The target is an anti-sigma factor antagonist from Pseudonocardiaceae: MSELDAAAVVTVGSDVVRGVPVLRVAGEIDTNVADEVRRALLPWLDGLRGPGVLDLTGVRFMASTGLSLLIEAARRRPAKLVLATAQRGVLRPLQLTGMSALLPTHPTVDLAVDAQLGAALAGMPSTA

The starting binder is a nanobody: QWQLVESGGGLVQAGGSLRLSCTASGFTFSDYIMGWYRQTAGNEREWVAFIFTIGSTLYADSVKGRFTISRDNAKNTVYLQMNSLKPEDTAVYYCAAIAPSFVLPNTEEAFYWGQGTPVTVSS

The two are predicted to dock like this:
Amino acid sequence: MSELDAAAVVTVGSDVVRGVPVLRVAGEIDTNVADEVRRALLPWLDGLRGPGVLDLTGVRFMASTGLSLLIEAARRRPAKLVLATAQRGVLRPLQLTGMSALLPTHPTVDLAVDAQLGAALAGMPSTA
Amino acid sequence: QWQLVESGGGLVQAGGSLRLSCTASGFTFSDYIMGWYRQTAGNEREWVAFIFTIGSTLYADSVKGRFTISRDNAKNTVYLQMNSLKPEDTAVYYCAAIAPSFVLPNTEEAFYWGQGTPVTVSS
């Protein structure tokens, strides 16, 4: 029985992929769970010493409260965070609001990790 | 002992093609980001292309569409196919092997360079 509603269950977990911190979120981000996601996301962001990835590949839907949270995250750590997602329910709101420029998106975690490593490499001093 | 050995440089006419190779030993090649840099006289070495451990690639704007980086993990070799070469591509090209952990803060580990292979593009 239970509330079979998977939307009442959001999971948030931290990971590291090839040295890059990754925060994994799965489920649907609506008003009911936005505070739970926020309580995990903001401390994780504050702990970043370098680039990070927010893994939204498991997020099928994101309400306006989820978008507001992503805007807050982008402002809190400018240029430190990229998103991993291929879900229309996440991509479309980002496109429509222009947030894609502040929060670059990549279709998979592996590609997002490589983008962060690439950005760091491109910014390194080029003298050997 | 690690080693990176570049080859394939030389003299080529503008509009021509060259393929650079770099063979690695002494480390687990498949765990490293491989890259090509280039340097002209009096200038800093600049990045050209990277290929990541999962096969994704990144190119400098000046070479996009003309250069292709690839890797063969079975041969411990990274390649740079350079097409539509221009005189401004003239440089010494260096192979690099970069541990992902080195790119991140507080790492002291592996960034390795090859000896360089000269490329001259005549007009």
């Amino acid at each position: 029985m239970s509330e079979l509603d998977a939307a009442a269950v959001v999971t948030v977990g931290s990971d590291v992929v090839r040295g890059v911190p990754v925060l994994r979120v799965a489920g649907e981000i609506d008003t009911n769970v936005a505070d739970e996601v926020r309580r995990a996301l903001l401390p994780w962001l504050d702990g970043l010493r370098g680039p990070g990835v927010l893994d939204l590949t498991g997020v099928r839907f994101m309400a306006s409260t989820g978008l507001s949270l992503l805007i807050e995250a982008a402002r809190r750590r400018p240029a430190k965070l990229v998103l991993a997602t291929a879900q229309r329910g996440v991509l479309r709101p980002l496109q429509l609001t222009g947030m894609s420029a502040l929060l670059p998106t990549h279709p998979t975690v592996d590609l997002a990790v490589d983008a962060q490593l690439g950005a760091a490499l491109a910014g390194m001093p080029s003298t050997a | 002992q690690w080693q990176l050995v570049e080859s394939g440089g030389g003299l080529v006419q503008a509009g021509g093609s060259l393929r650079l190779s770099c063979t690695a030993s002494g480390f687990t090649f498949s765990d490293y980001i491989m890259g090509w840099y280039r340097q002209t006289a009096g200038n800093e070495r600049e990045w050209v292309a990277f290929i990541f451990t999962i096969g994704s690639t990144l190119y400098a704007d000046s070479v996009k569409g003309r250069f292709t980086i690839s890797r063969d993990n079975a041969k411990n070799t990274v390649y740079l196919q350079m097409n539509s070469l221009k005189p401004e591509d003239t440089a010494v090209y260096y192979c690099a092997a970069i541990a992902p952990s080195f790119v991140l803060p507080n790492t002291e580990e592996a960034f390795y360079w090859g000896q360089g292979t000269p490329v001259t593009v005549s007009s």

The site centres on a helical stretch of the target, from D110 to A122. It begins with the acidic D110 and D114 and continues into a nonpolar surface of L117, G118, L121 and A122. Nearby lie target R18 to P21, P51 and the tail from M124 to A128. The binder meets the helix with all three CDR loops, while its framework reaches A122 and the tail. Numbering is sequential along each chain and follows no antibody scheme.

All structures and changes in binding here are computed predictions, unconfirmed by measurement. Each variant is made from the best design so far, called the template, and compared with it. Replacements are always in the binder.

With I to V at position 54 in place, the binder is predicted to underperform the template. In CDR2, I54 rests against target D110 and D114. Valine is one carbon smaller and may cover this end of the helix less well, although the variant has no reliable binding geometry to confirm that.

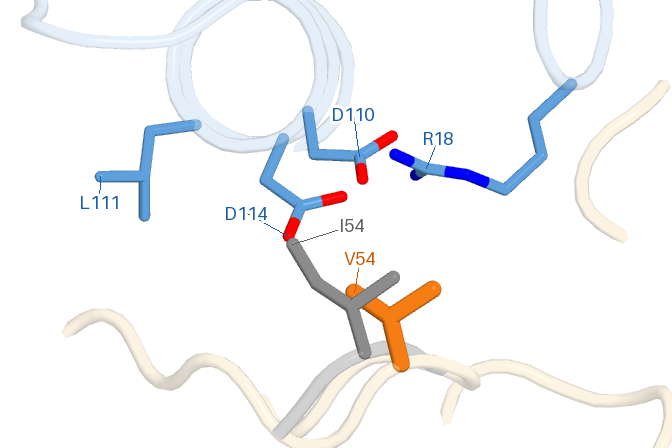
I to V at position 54, with the old side chain gray, the new one orange, and target R18, D110, L111 and D114 blue. Here and below, any dashes link polar atoms that lie close in one sampled model; the text counts only contacts that most of the models share.

Introduced into the template, I to L at position 33 produces a large predicted loss in binding. This CDR1 isoleucine lies against target L117 and L121, and with leucine the binder cannot be placed with confidence. The two side chains are equal in size and both nonpolar, so the position of the branch probably matters.

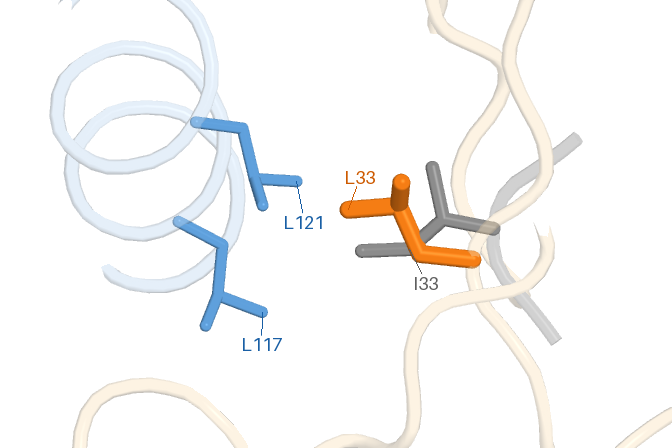
I to L at position 33, beside target L117 and L121.

The binder is changed by I to F at position 33. What follows for modelled binding is severe impairment. No dependable complex emerges, and the ring may be too bulky for the space beside target L117 and L121. Together with leucine, it suggests that hydrophobicity alone is not enough here.

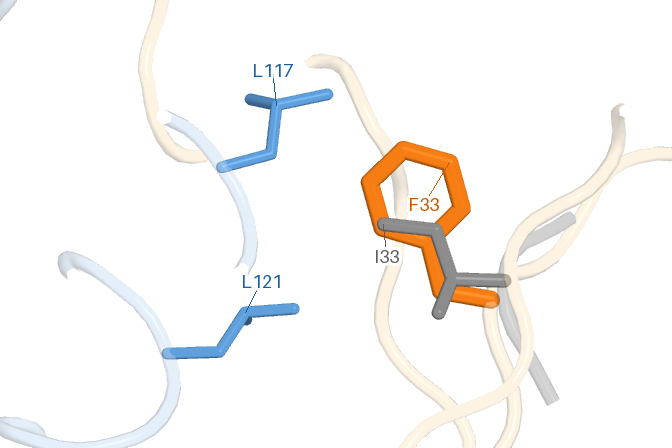
I to F at position 33, beside target L117 and L121.

With I to V at position 98, the binder is expected to fall far short of the template. I98, in CDR3, touches target L121, as do binder I33, F50 and V103. Removing a methyl group could leave a gap in this nonpolar cluster, though the contacts of the valine remain uncertain.

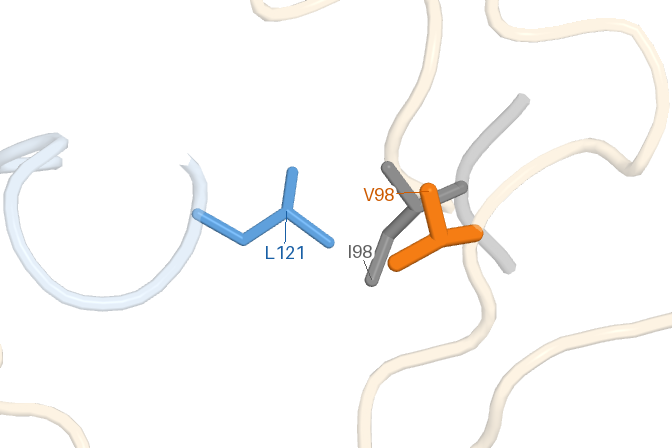
I to V at position 98, with target L121.

Replacing S with I at position 56 produces a steep loss in computed binding. The CDR2 serine forms a hydrogen bond to target D114. The variant's geometry is unresolved, but isoleucine has no hydroxyl and would put nonpolar bulk beside a carboxylate, a plausible source of the penalty.

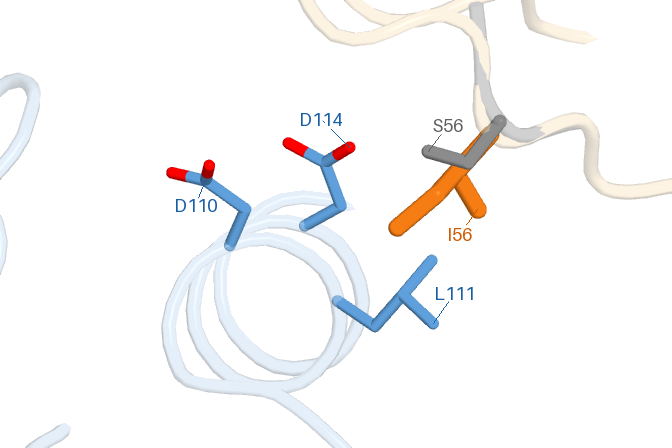
S to I at position 56, laid onto the earlier design's pose, with target D110, L111 and D114.

The binder is changed by I to R at position 54, and predicted binding is impaired. Arginine might seem a natural partner for target D110 and D114, yet no convincing arrangement is found. Perhaps compact nonpolar contact serves better here than a long, flexible side chain whose charge is costly to remove from water.

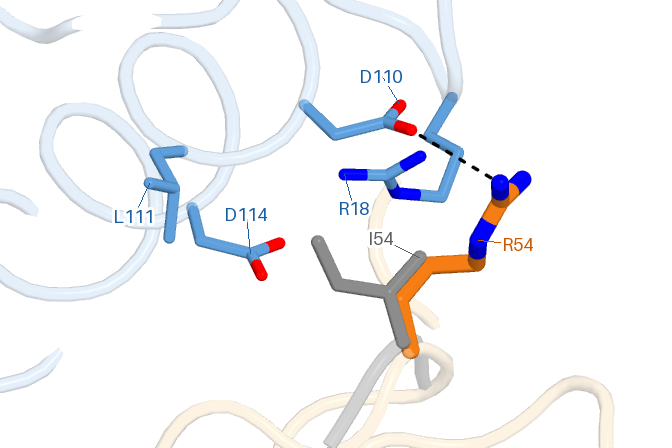
I to R at position 54, near target R18, D110, L111 and D114.

With T to Y at position 53 in place, the binder is predicted to perform far below the template. T53 of CDR2 only grazes target R18. That slight contact does little to explain the result, and the variant cannot be reliably positioned. A large ring may crowd R18 or distort the loop.

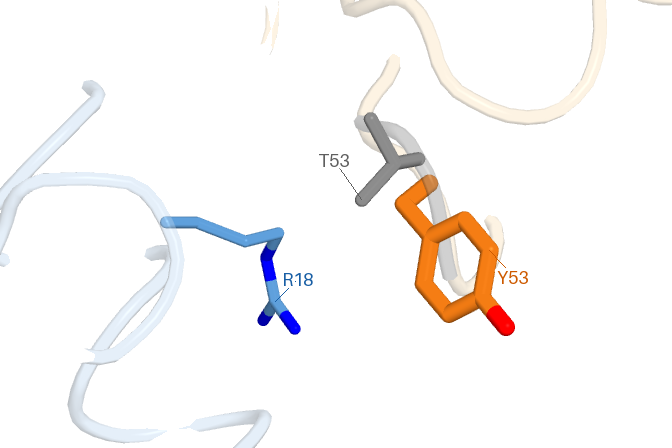
T to Y at position 53, with target R18.

Introduced into the template, F to H at position 52 produces a large loss in modelled binding. This CDR2 phenylalanine lies across target D114, L117 and G118. Glycine has no side chain, so it lets a flat ring come close to the helix. Histidine is smaller and more polar, which may be why no trustworthy fit appears.

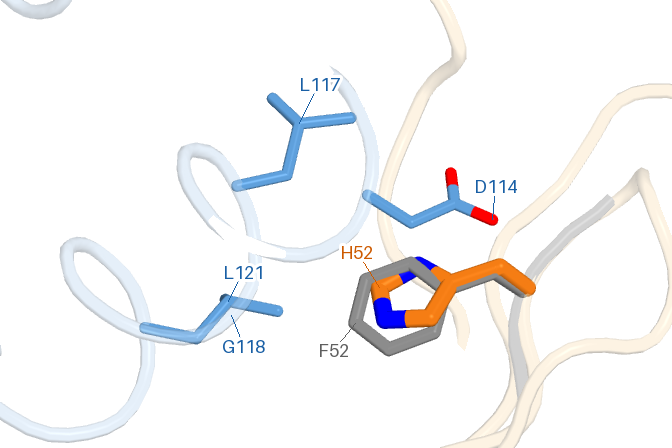
F to H at position 52, overlaid on the earlier pose, with target D114, L117, G118 and L121.

The binder is changed by I to V at position 54, L to K at position 58 and S to E at position 101. What follows is a predicted enhancement of binding, and this variant becomes the template. V54 keeps contact with target D110 but loses D114. K58, in CDR2, lies against target G118 as leucine did. In CDR3, E101 reaches target R18, where serine had no steady partner. Their opposite charges may help, although the model shows packing and no salt bridge. Since V54 alone is unfavorable, the gain presumably comes from the other replacements or from the combination, and none can be credited singly.

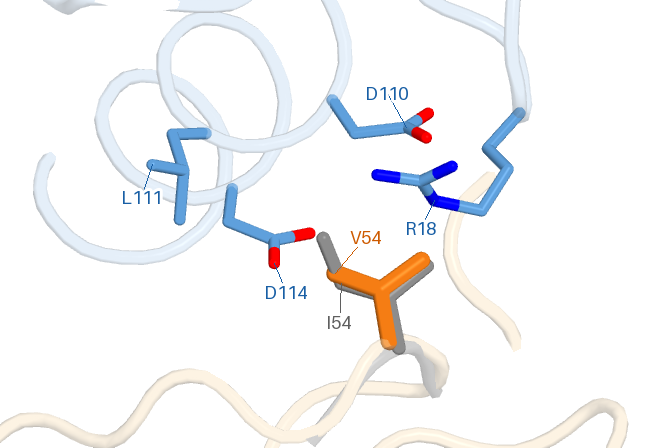
I to V at position 54, with target R18, D110, L111 and D114.

With T to L at position 53, S to T at position 56 and V to L at position 103, the binder is expected to underperform the new template. There, T53 forms a hydrogen bond to target R18, which leucine can only lean against. T56 preserves the bond to target D114. In CDR3, L103 keeps target L117 and gains P51 but gives up A120, L121 and M124. Its neighbors shift too: binder F102 picks up target A120 and L121, while binder L104 and P105 lose target P51 and G50, respectively. Either the missing hydrogen bond or the rearranged loop could contribute to the loss.

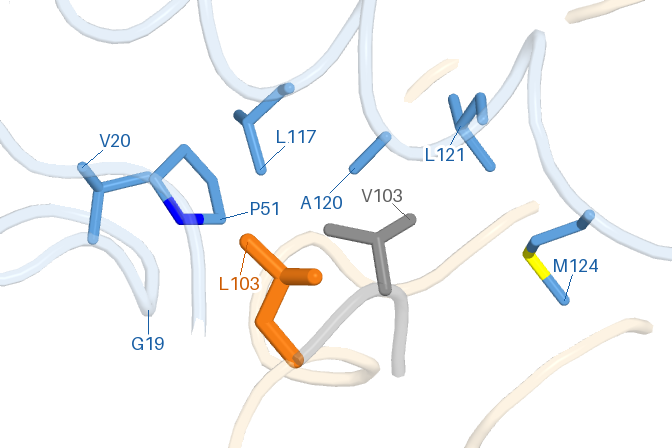
V to L at position 103, among target residues including P51, L117, A120, L121 and M124.

Introduced into the template, E to Y at position 101 produces a sharp drop in computed binding. The replacement removes the negative charge beside target R18 and adds a bulky ring. Either could be responsible, and the complex is too uncertain to tell which.

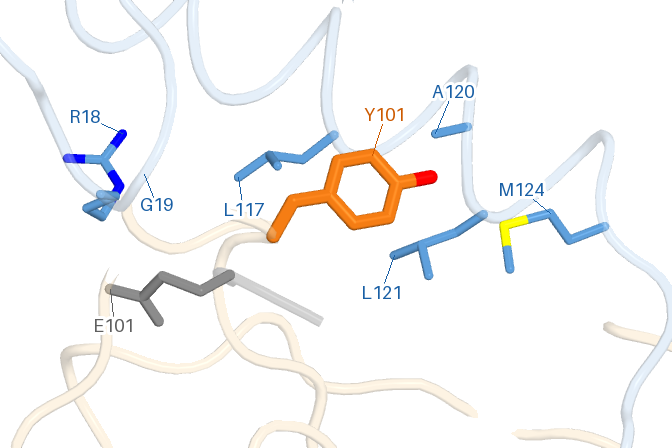
E to Y at position 101, with target residues including R18, G19, L117 and L121.

The current template is changed by T to Y at position 53. Predicted binding is greatly impaired. This time the threonine being replaced has a hydrogen bond to target R18, and again tyrosine yields no credible complex. The same result in both backgrounds suggests that the ring itself fits poorly.

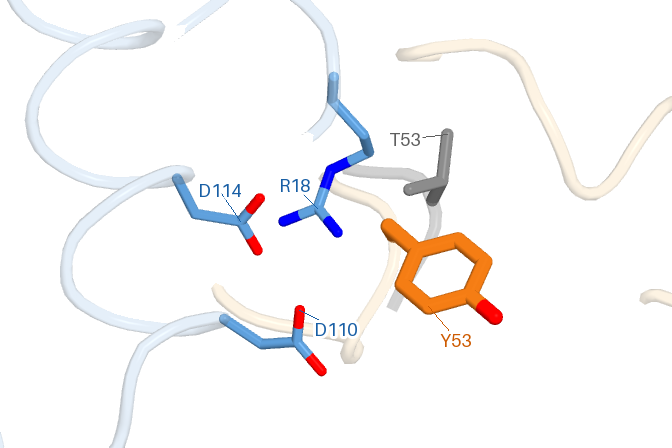
T to Y at position 53, near target R18, D110 and D114.

With V to E at position 54, E to K at position 101 and N to Y at position 106, the binder is predicted to trail the template by a wide margin. Its placement is doubtful, but in the template's geometry E54 would sit by target D110 and K101 by target R18, both pairings of like charges. N106, in CDR3, only brushes target R49. Repulsion is a reasonable inference, though the effects cannot be separated.

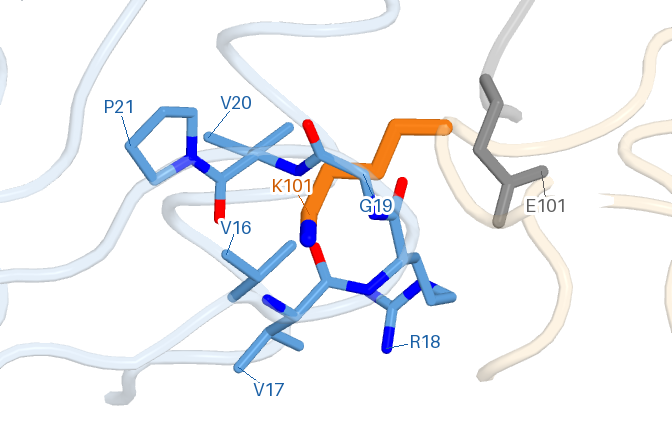
E to K at position 101, laid onto the earlier pose, with target V16 through P21.

Exchanging F for R at position 52 produces a heavy loss in expected binding. Arginine could in principle pair with target D114, but no well-defined complex results. The phenyl ring also covers target L117 and G118, and a charged side chain is probably a poor substitute on that surface.

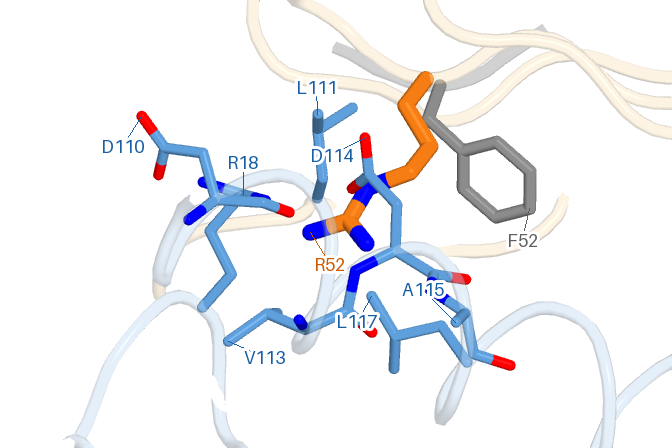
F to R at position 52, overlaid on the earlier pose, with target residues including D110, D114 and L117.

The binder is changed by A to D at position 99. What follows is enhanced binding in the model, and D99 is carried forward. Neither residue at this CDR3 position makes steady contact with the target. Elsewhere, binder F111 gains target L121 and M124, binder F102 and V103 release M124, and framework R45 loses its backbone hydrogen bond to target S126. Aspartate may therefore act indirectly, by changing how the loop sits.

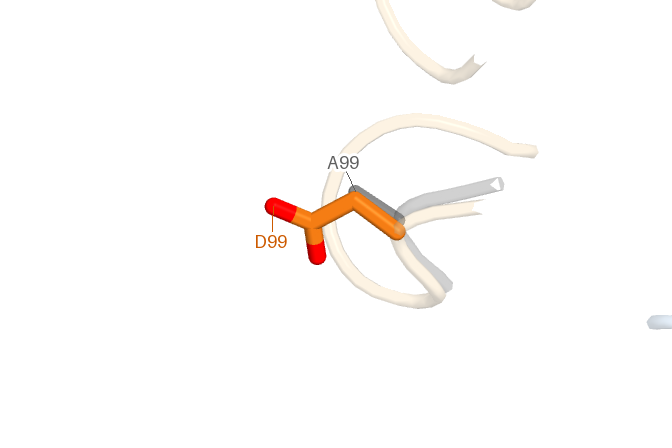
A to D at position 99, with no target residue close enough to be drawn.

With F to Y at position 52, P to Y at position 100 and E to N at position 101, the binder is predicted to bind far more weakly than the template. The new contacts cannot be established. Y52 adds a hydroxyl to the ring lying on the helix, while the other replacements alter CDR3 residues that touch target R18, removing proline's rigidity and glutamate's charge. Any of these could be costly.

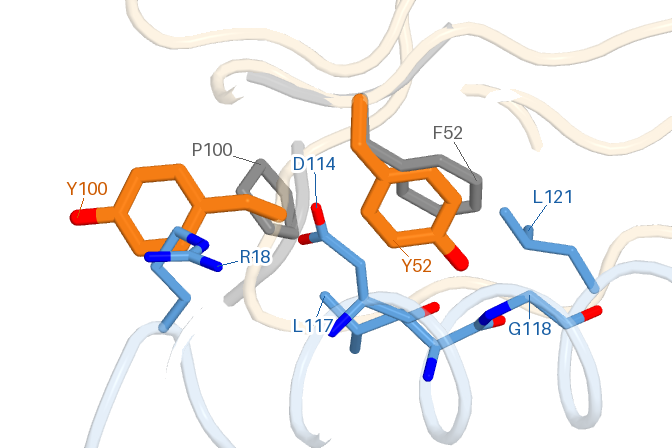
F to Y at position 52 and P to Y at position 100, laid onto the earlier pose, with target R18, D114, L117, G118 and L121.

Introduced into the template, P to L at position 105 produces a predicted gain in binding, and L105 is kept. Neither proline nor leucine here touches the target consistently. However, neighboring L104 regains target P51, and binder R45 recovers its backbone hydrogen bond to target S126. Proline restricts the backbone, so removing it may let CDR3 settle more favorably.

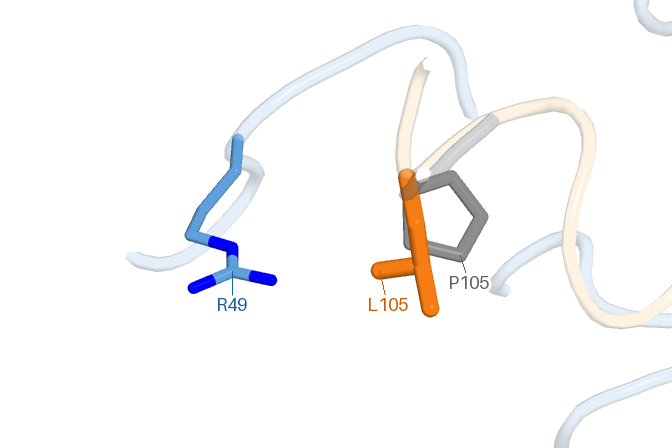
P to L at position 105, with target R49.

The binder is changed by F to N at position 52, and computed binding suffers severely. Small, polar asparagine is unlikely to cover target D114, L117 and G118 as the ring does, and the binder finds no clear placement. Histidine, arginine and asparagine all point to a need for a broad nonpolar face here.

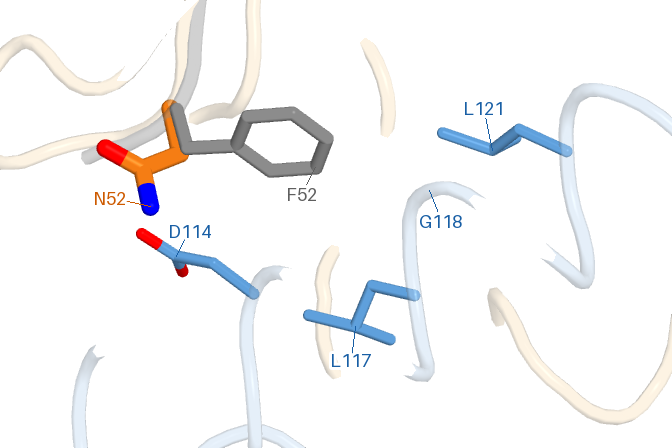
F to N at position 52, overlaid on the earlier pose, with target D114, L117, G118 and L121.

The best design overall carries V54, K58, D99, E101 and L105. Its interface is modelled with confidence, and it is predicted to bind far better than the starting nanobody.

Its sequence is: QWQLVESGGGLVQAGGSLRLSCTASGFTFSDYIMGWYRQTAGNEREWVAFIFTVGSTKYADSVKGRFTISRDNAKNTVYLQMNSLKPEDTAVYYCAAIDPEFVLLNTEEAFYWGQGTPVTVSS

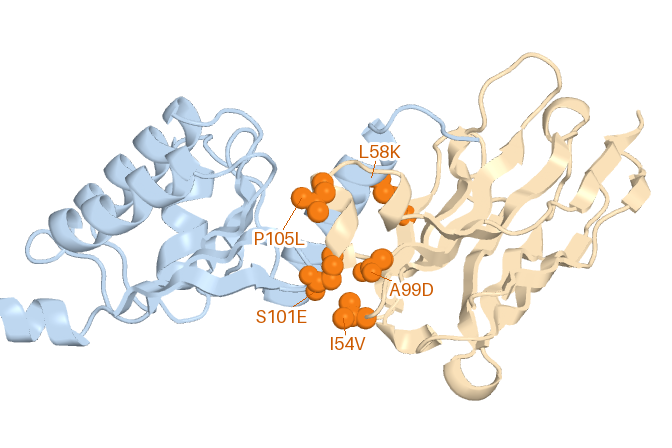
The whole final complex, with the target pale blue, the binder pale orange and the side chains that differ from the start as orange spheres.

For this target, the predictions favor a closely fitted nonpolar core on the helix. Binder F52 supplies a phenyl ring over target D114, L117 and G118. Binder I33, F50, I98, V103 and F111 gather around target L121, with isoleucine preferred at 33 and 98 even over the close relatives tried. On the flanks, binder W47 meets target A122, and binder L104 meets target V20 and P51.

Around that core, the predictions favor small hydrogen-bonding residues, with binder S56 facing target D114 and binder T53 facing target R18. The favored combination also has a compact nonpolar residue at 54, lysine at 58 and glutamate at 101 beside R18. Aspartate at 99 and leucine at 105 help without steady contact, probably by shaping CDR3. The changes to avoid are polar replacements at 52, altered shapes at 33 and 98, tyrosine at 53 or 101, arginine at 54, nonpolar bulk at 56 and, less certainly, like charges facing target D110 or R18.